A minibinder for a Lactobacillaceae copper transport regulator

The binder covers a surface that runs from a pair of short strands and their neighbouring loops to helices bearing several acidic side chains. This surface belongs to the negative transcriptional regulator of a copper transport operon from Lactobacillaceae, and the binder is a 72-residue protein with two helices at the interface. All structures here are computed, and each effect comes from a prediction about the interface rather than a measurement.

Target sequence: MTNVNLKKEPISNAEWRVMRIIWSLGSATTAEVIENLDQQEDWQPSTVKTLMRRLENKGYLTDDGVVRGRSFAPLISESDAMLSAGDDLFSSMCAMKKGMVLTHLVEDTDISKSDIDEMITILTAKKVDAPDMVACDCLPGKGMACK

Starting binder sequence: GVLEVLDKMAFLQGNYRRDLERGRERFARARAAGNTAKMREVAAEVEEQRRGFLTASPNLERRLRQAIAALQ

Each variant adds one mutation to the working design, the best binder so far, and is compared with it.

R29D changes an arginine in the binder's first helix that forms a salt bridge with target E118 and lies against T121 and I122. Should the binder carry R29D, its predicted affinity will fall. The aspartate makes no lasting contact, probably because it is too short and shares the charge of E118. The arginine stays.

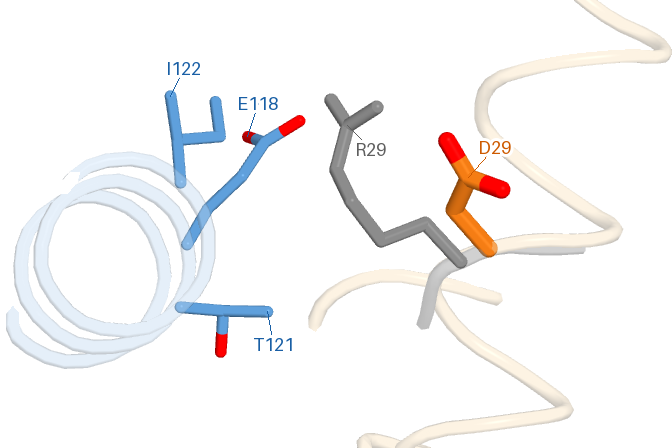
R29D beside target E118, T121 and I122, with the old side chain in gray, the new one in orange and target residues in blue. Throughout, dashed lines are the polar contacts of just the one model drawn; the text follows the consensus of the predictions, so the two can differ.

L60H replaces a leucine in the second helix that rests on target T62 and L75. For the L60H variant, the predicted strength of binding shrinks sharply. No reliable bound structure emerges, but a polar ring plausibly suits this largely nonpolar spot poorly. The mutation is dropped.

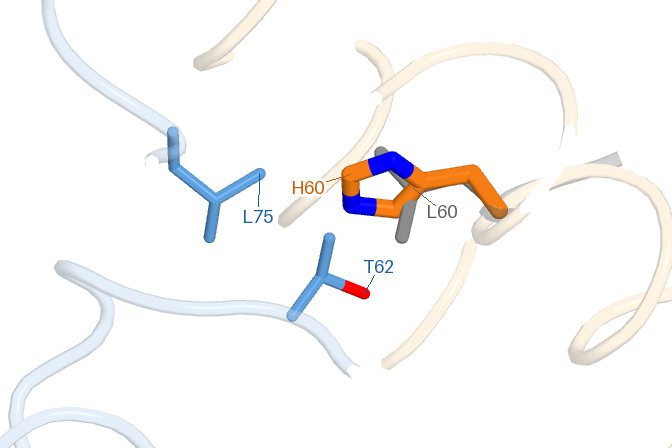
L60H with target T62 and L75.

D7S alters a first-helix aspartate that only grazes target T2 and L6. The mutation is expected to leave affinity intact. The serine touches target V4 and hydrogen bonds to its backbone, and binder F11 reaches target K7. These contacts near the end of the target chain seem to add little, and D7 stays.

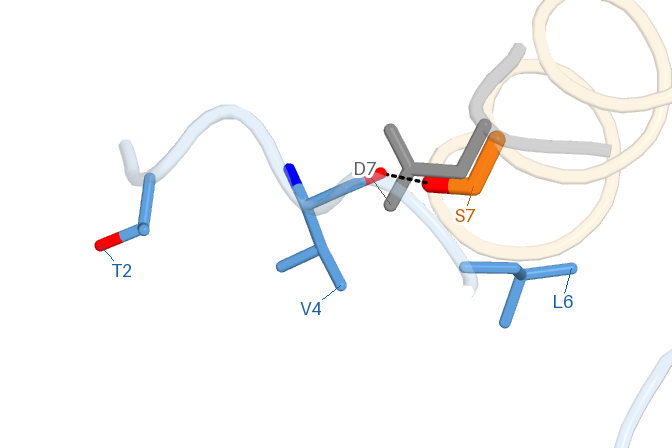
D7S with target T2, V4 and L6.

L60F puts an aromatic ring in place of the leucine lying on target T62 and L75. Should the binder carry L60F, its modelled affinity will fall. The phenylalanine touches the same residues, and binder N59 now meets T62 as well. With histidine also unfavorable, leucine's shape probably matters along with its hydrophobicity, and it is retained.

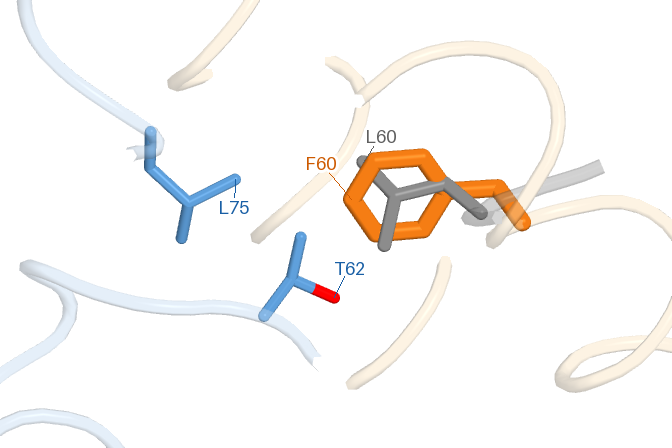
L60F with target T62 and L75.

N59F changes the adjacent asparagine, which sits against target D63 and D64. For the N59F variant, the computed strength of binding grows substantially. The ring keeps those neighbours and extends to target S27, T62, S71, F72 and A73, while binder Q66 gains a hydrogen bond to the backbone of target G65. The likely reason is that a broad, nonpolar side chain covers strand surface that asparagine leaves open. N59F enters the working design.

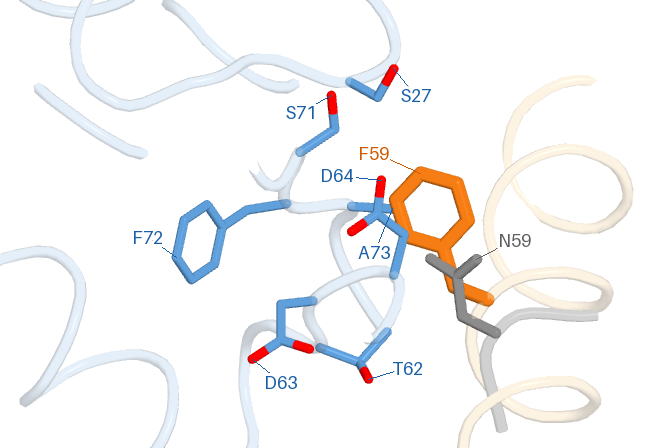
N59F among target S27, T62, D63, D64, S71, F72 and A73.

E25R reverses the charge of a first-helix residue with no persistent target contact. It is expected to leave affinity unchanged. The arginine finds no partner either, which suggests that positive charge alone does little without an acid in reach. E25 stays.

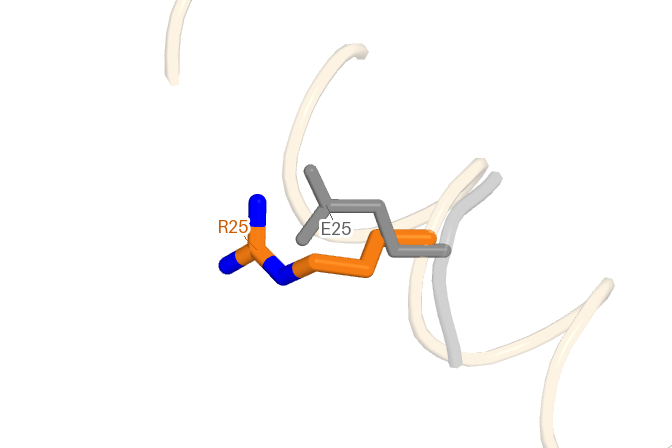
E25R, with no target residue near enough to be drawn.

F11V shrinks a first-helix phenylalanine that lies against target L6, K8, L75 and I76. Should the binder carry F11V, its predicted affinity will hold steady. The valine only brushes target G59 and L75. Elsewhere, binder R18 gains a salt bridge with target D80, and binder L60 loses touch with target L75. Either the ring contributes little or these shifts balance out. The mutation is not kept.

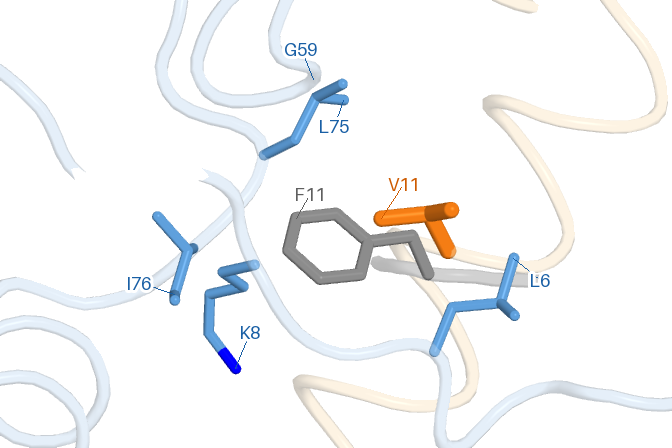
F11V with target L6, K8, G59, L75 and I76.

N15F replaces an asparagine one turn further along, which hydrogen bonds to the backbone of target L75 and touches I76. For the N15F variant, the predicted strength of binding persists. The ring settles against target L6, K8, L75 and I76, binder F11 loses I76, and binder R18 pairs with target D80. The new contacts may simply offset the lost hydrogen bond, and N15 stays.

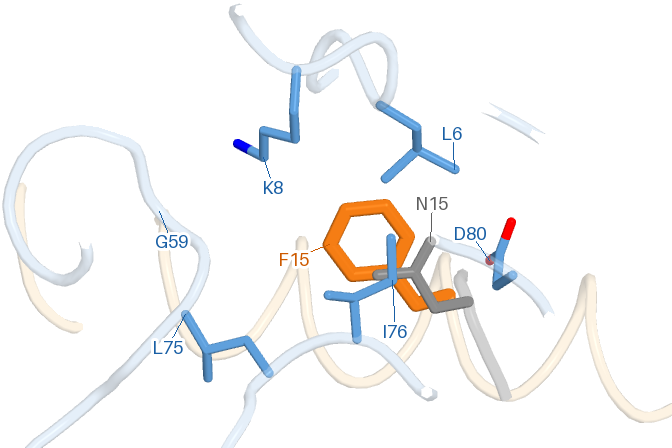
N15F with target L6, K8, G59, L75, I76 and D80.

F11M swaps the ring resting on target L6, K8, L75 and I76 for a flexible side chain. It is expected to leave affinity intact. The methionine makes only glancing contact with target N5, G59 and L75, and binder R18 and L60 shift as they do with valine. The position appears to tolerate varied hydrophobic residues, and F11 remains.

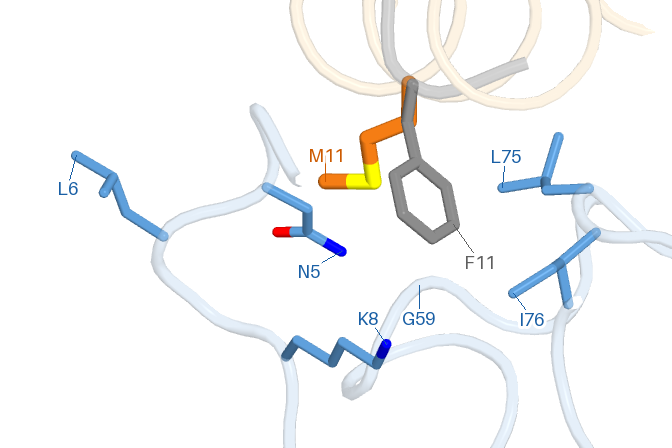
F11M with target N5, L6, K8, G59, L75 and I76.

A37V enlarges a second-helix alanine that just reaches target S114. Should the binder carry A37V, its computed affinity will hold steady. The valine sits more fully against S114, and the salt bridge from binder R18 to target D80 appears again. Covering a small polar residue probably offers little hydrophobic gain, and A37 stays.

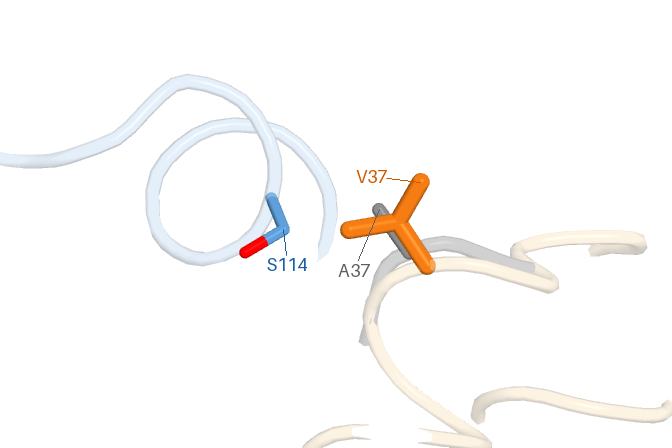
A37V with target S114.

A56F adds bulk to a second-helix alanine in light contact with target T62, A73, P74 and L75. For the A56F variant, the predicted strength of binding shrinks sharply. The ring presses on target A73 and P74, but binder K8 loses its hydrogen bond to the backbone of target E56, and binder F11 loses target I76. The space seems too tight for a ring, which may push the first helix out of place. Alanine is retained.

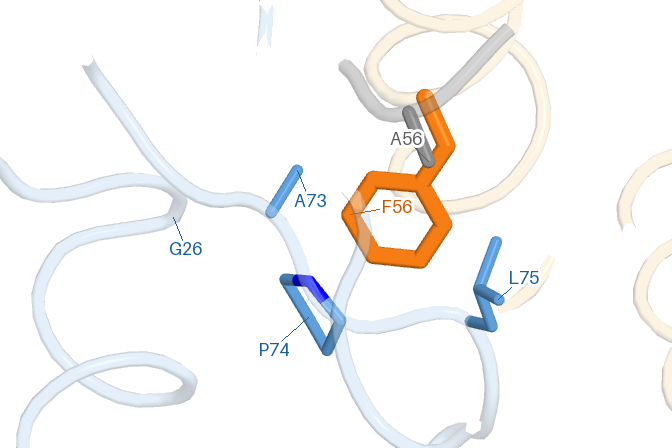
A56F with target G26, A73, P74 and L75.

F59H exchanges the ring spanning target S27, T62 to D64 and S71 to A73 for a smaller, polar one. It is expected to lower affinity. The histidine keeps most of those neighbours but loses S27 and S71, while binder R62 comes to rest on target D64. Reduced coverage and greater polarity are the likely costs, and F59 stays.

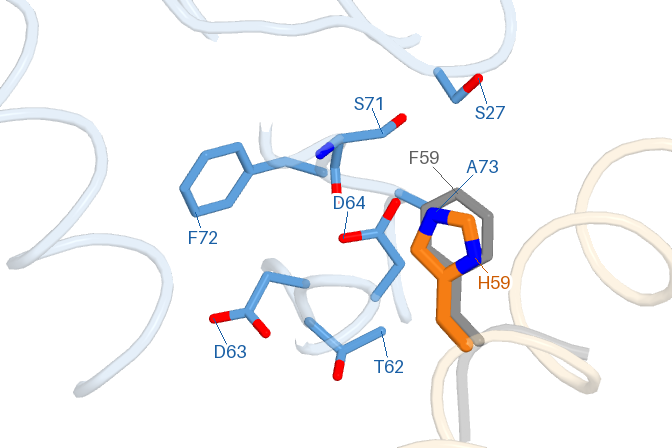
F59H among target S27, T62, D63, D64, S71, F72 and A73.

P58A replaces a second-helix proline that has no lasting contact with the target. Should the binder carry P58A, its predicted affinity will rise. The alanine makes no stable contact either, so contacts do not explain the result. One possibility is that removing proline's backbone constraint lets neighbouring F59 and L60 sit better. P58A joins N59F in the working design.

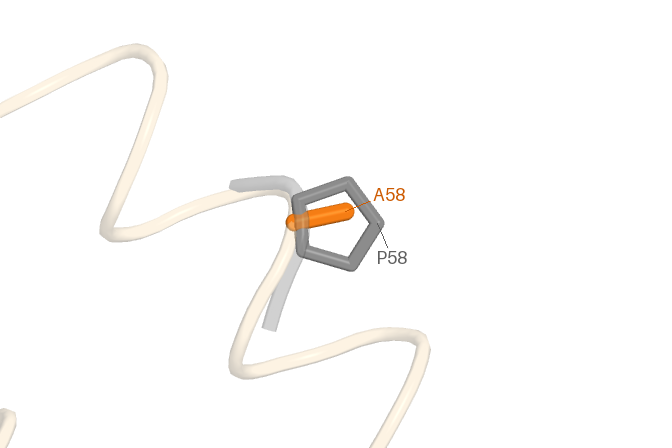
P58A, with no target residue near enough to be drawn.

L60A trims the leucine on target T62 and L75 to a methyl group. For the L60A variant, the modelled strength of binding shrinks. The alanine holds neither contact, and binder K8 trades its backbone hydrogen bond with target E56 for a salt bridge to the same residue. Alanine appears too small and the two rings poorly matched, pointing to a need for a medium aliphatic side chain. L60 stays.

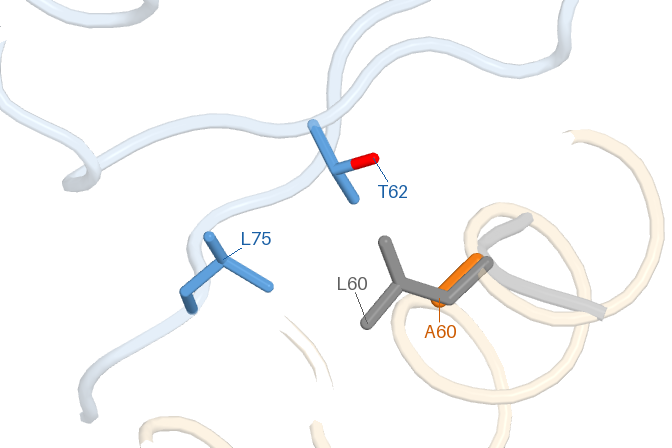
L60A with target T62 and L75.

F59N restores the starting asparagine, now beside A58, in place of the ring covering target S27, T62 to D64 and S71 to A73. It is expected to lower affinity greatly. The model gives no dependable bound arrangement, so new contacts cannot be described. The result suggests that A58 cannot compensate for losing the ring, and F59 is kept.

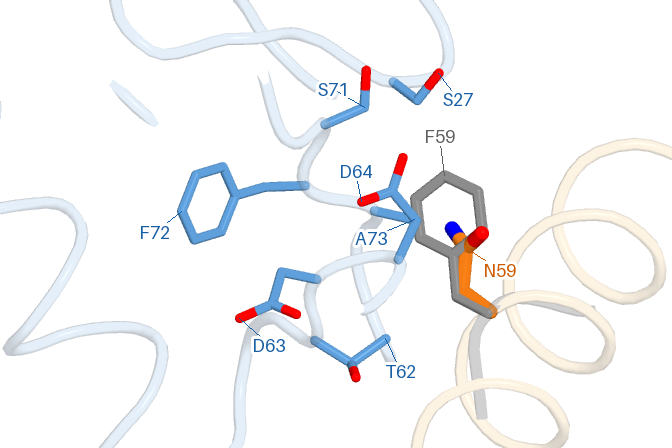
F59N, laid onto the earlier design's pose, with target S27, T62, D63, D64, S71, F72 and A73.

K8R changes the binder's first-helix lysine that hydrogen bonds to the backbone of target E56 and lies on L75. Should the binder carry K8R, its predicted affinity will hold steady. The arginine keeps both contacts and adds a hydrogen bond to the backbone of target L61. Either long, basic side chain seems able to do the job, and the lysine stays.

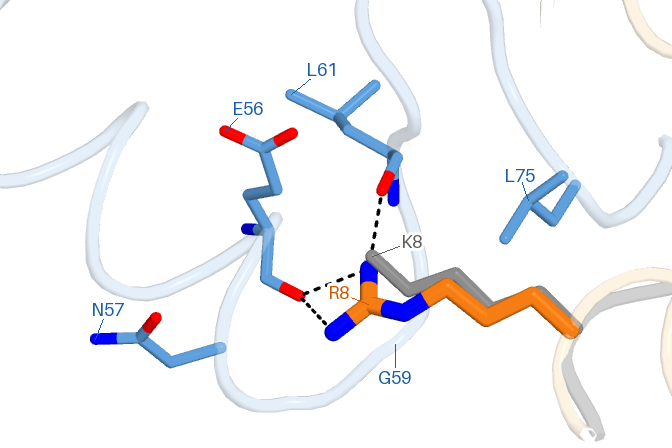
Binder K8R with target E56, N57, G59, L61 and L75.

K38R alters a second-helix lysine that touches target S114 and E118 and forms salt bridges with D115 and E118. For the K38R variant, the computed strength of binding persists. The arginine keeps both bridges, and binder N35 gains a hydrogen bond to target S114. However, binder R26 loses its bridge to target E118, and binder R29 slips off T121 and I122. Gains and losses may cancel, and K38 remains.

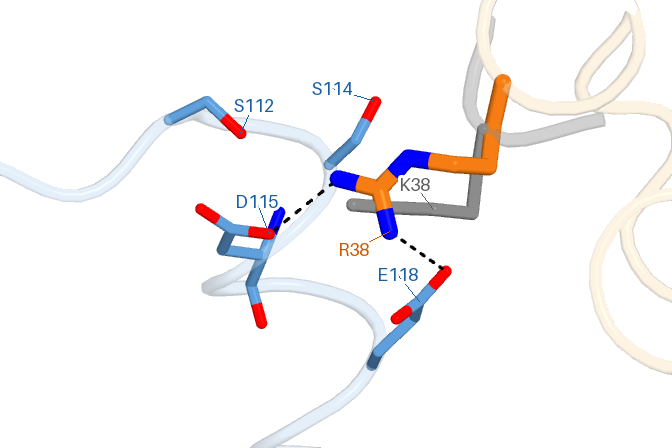
K38R with target S112, S114, D115 and E118.

The best design overall is P58A/N59F, which is predicted to bind far better than the starting design, with a confidently modelled interface.

Final binder sequence: GVLEVLDKMAFLQGNYRRDLERGRERFARARAAGNTAKMREVAAEVEEQRRGFLTASAFLERRLRQAIAALQ

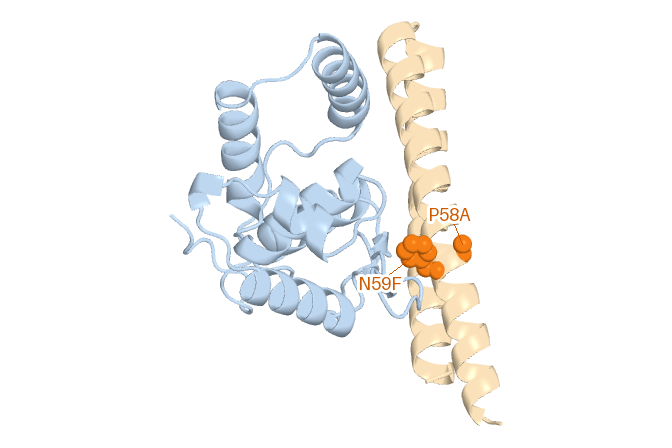
The final complex, with the target in pale blue, the binder in pale orange and the side chains changed from the start as orange spheres.

Against this target, the predictions favor a closely fitted nonpolar patch on the strands. Binder position 59 does best with a broad hydrophobic ring across target T62 to D64 and S71 to A73, and position 60 with leucine against target T62 and L75. Position 56 favors a small side chain, and position 58 prefers alanine to proline despite making no steady contact.

At the acidic helix, the predictions favor arginine over aspartate at binder position 29, facing target E118, and accept lysine or arginine at 38, facing D115 and E118. Binder positions 7, 8, 11, 15, 25 and 37 tolerate the mutations tried, and extra contacts there bring no clear gain. The changes they disfavor are an acid at 29, a bulky ring at 56, a smaller polar residue at 59, and a ring or a much shorter side chain at 60.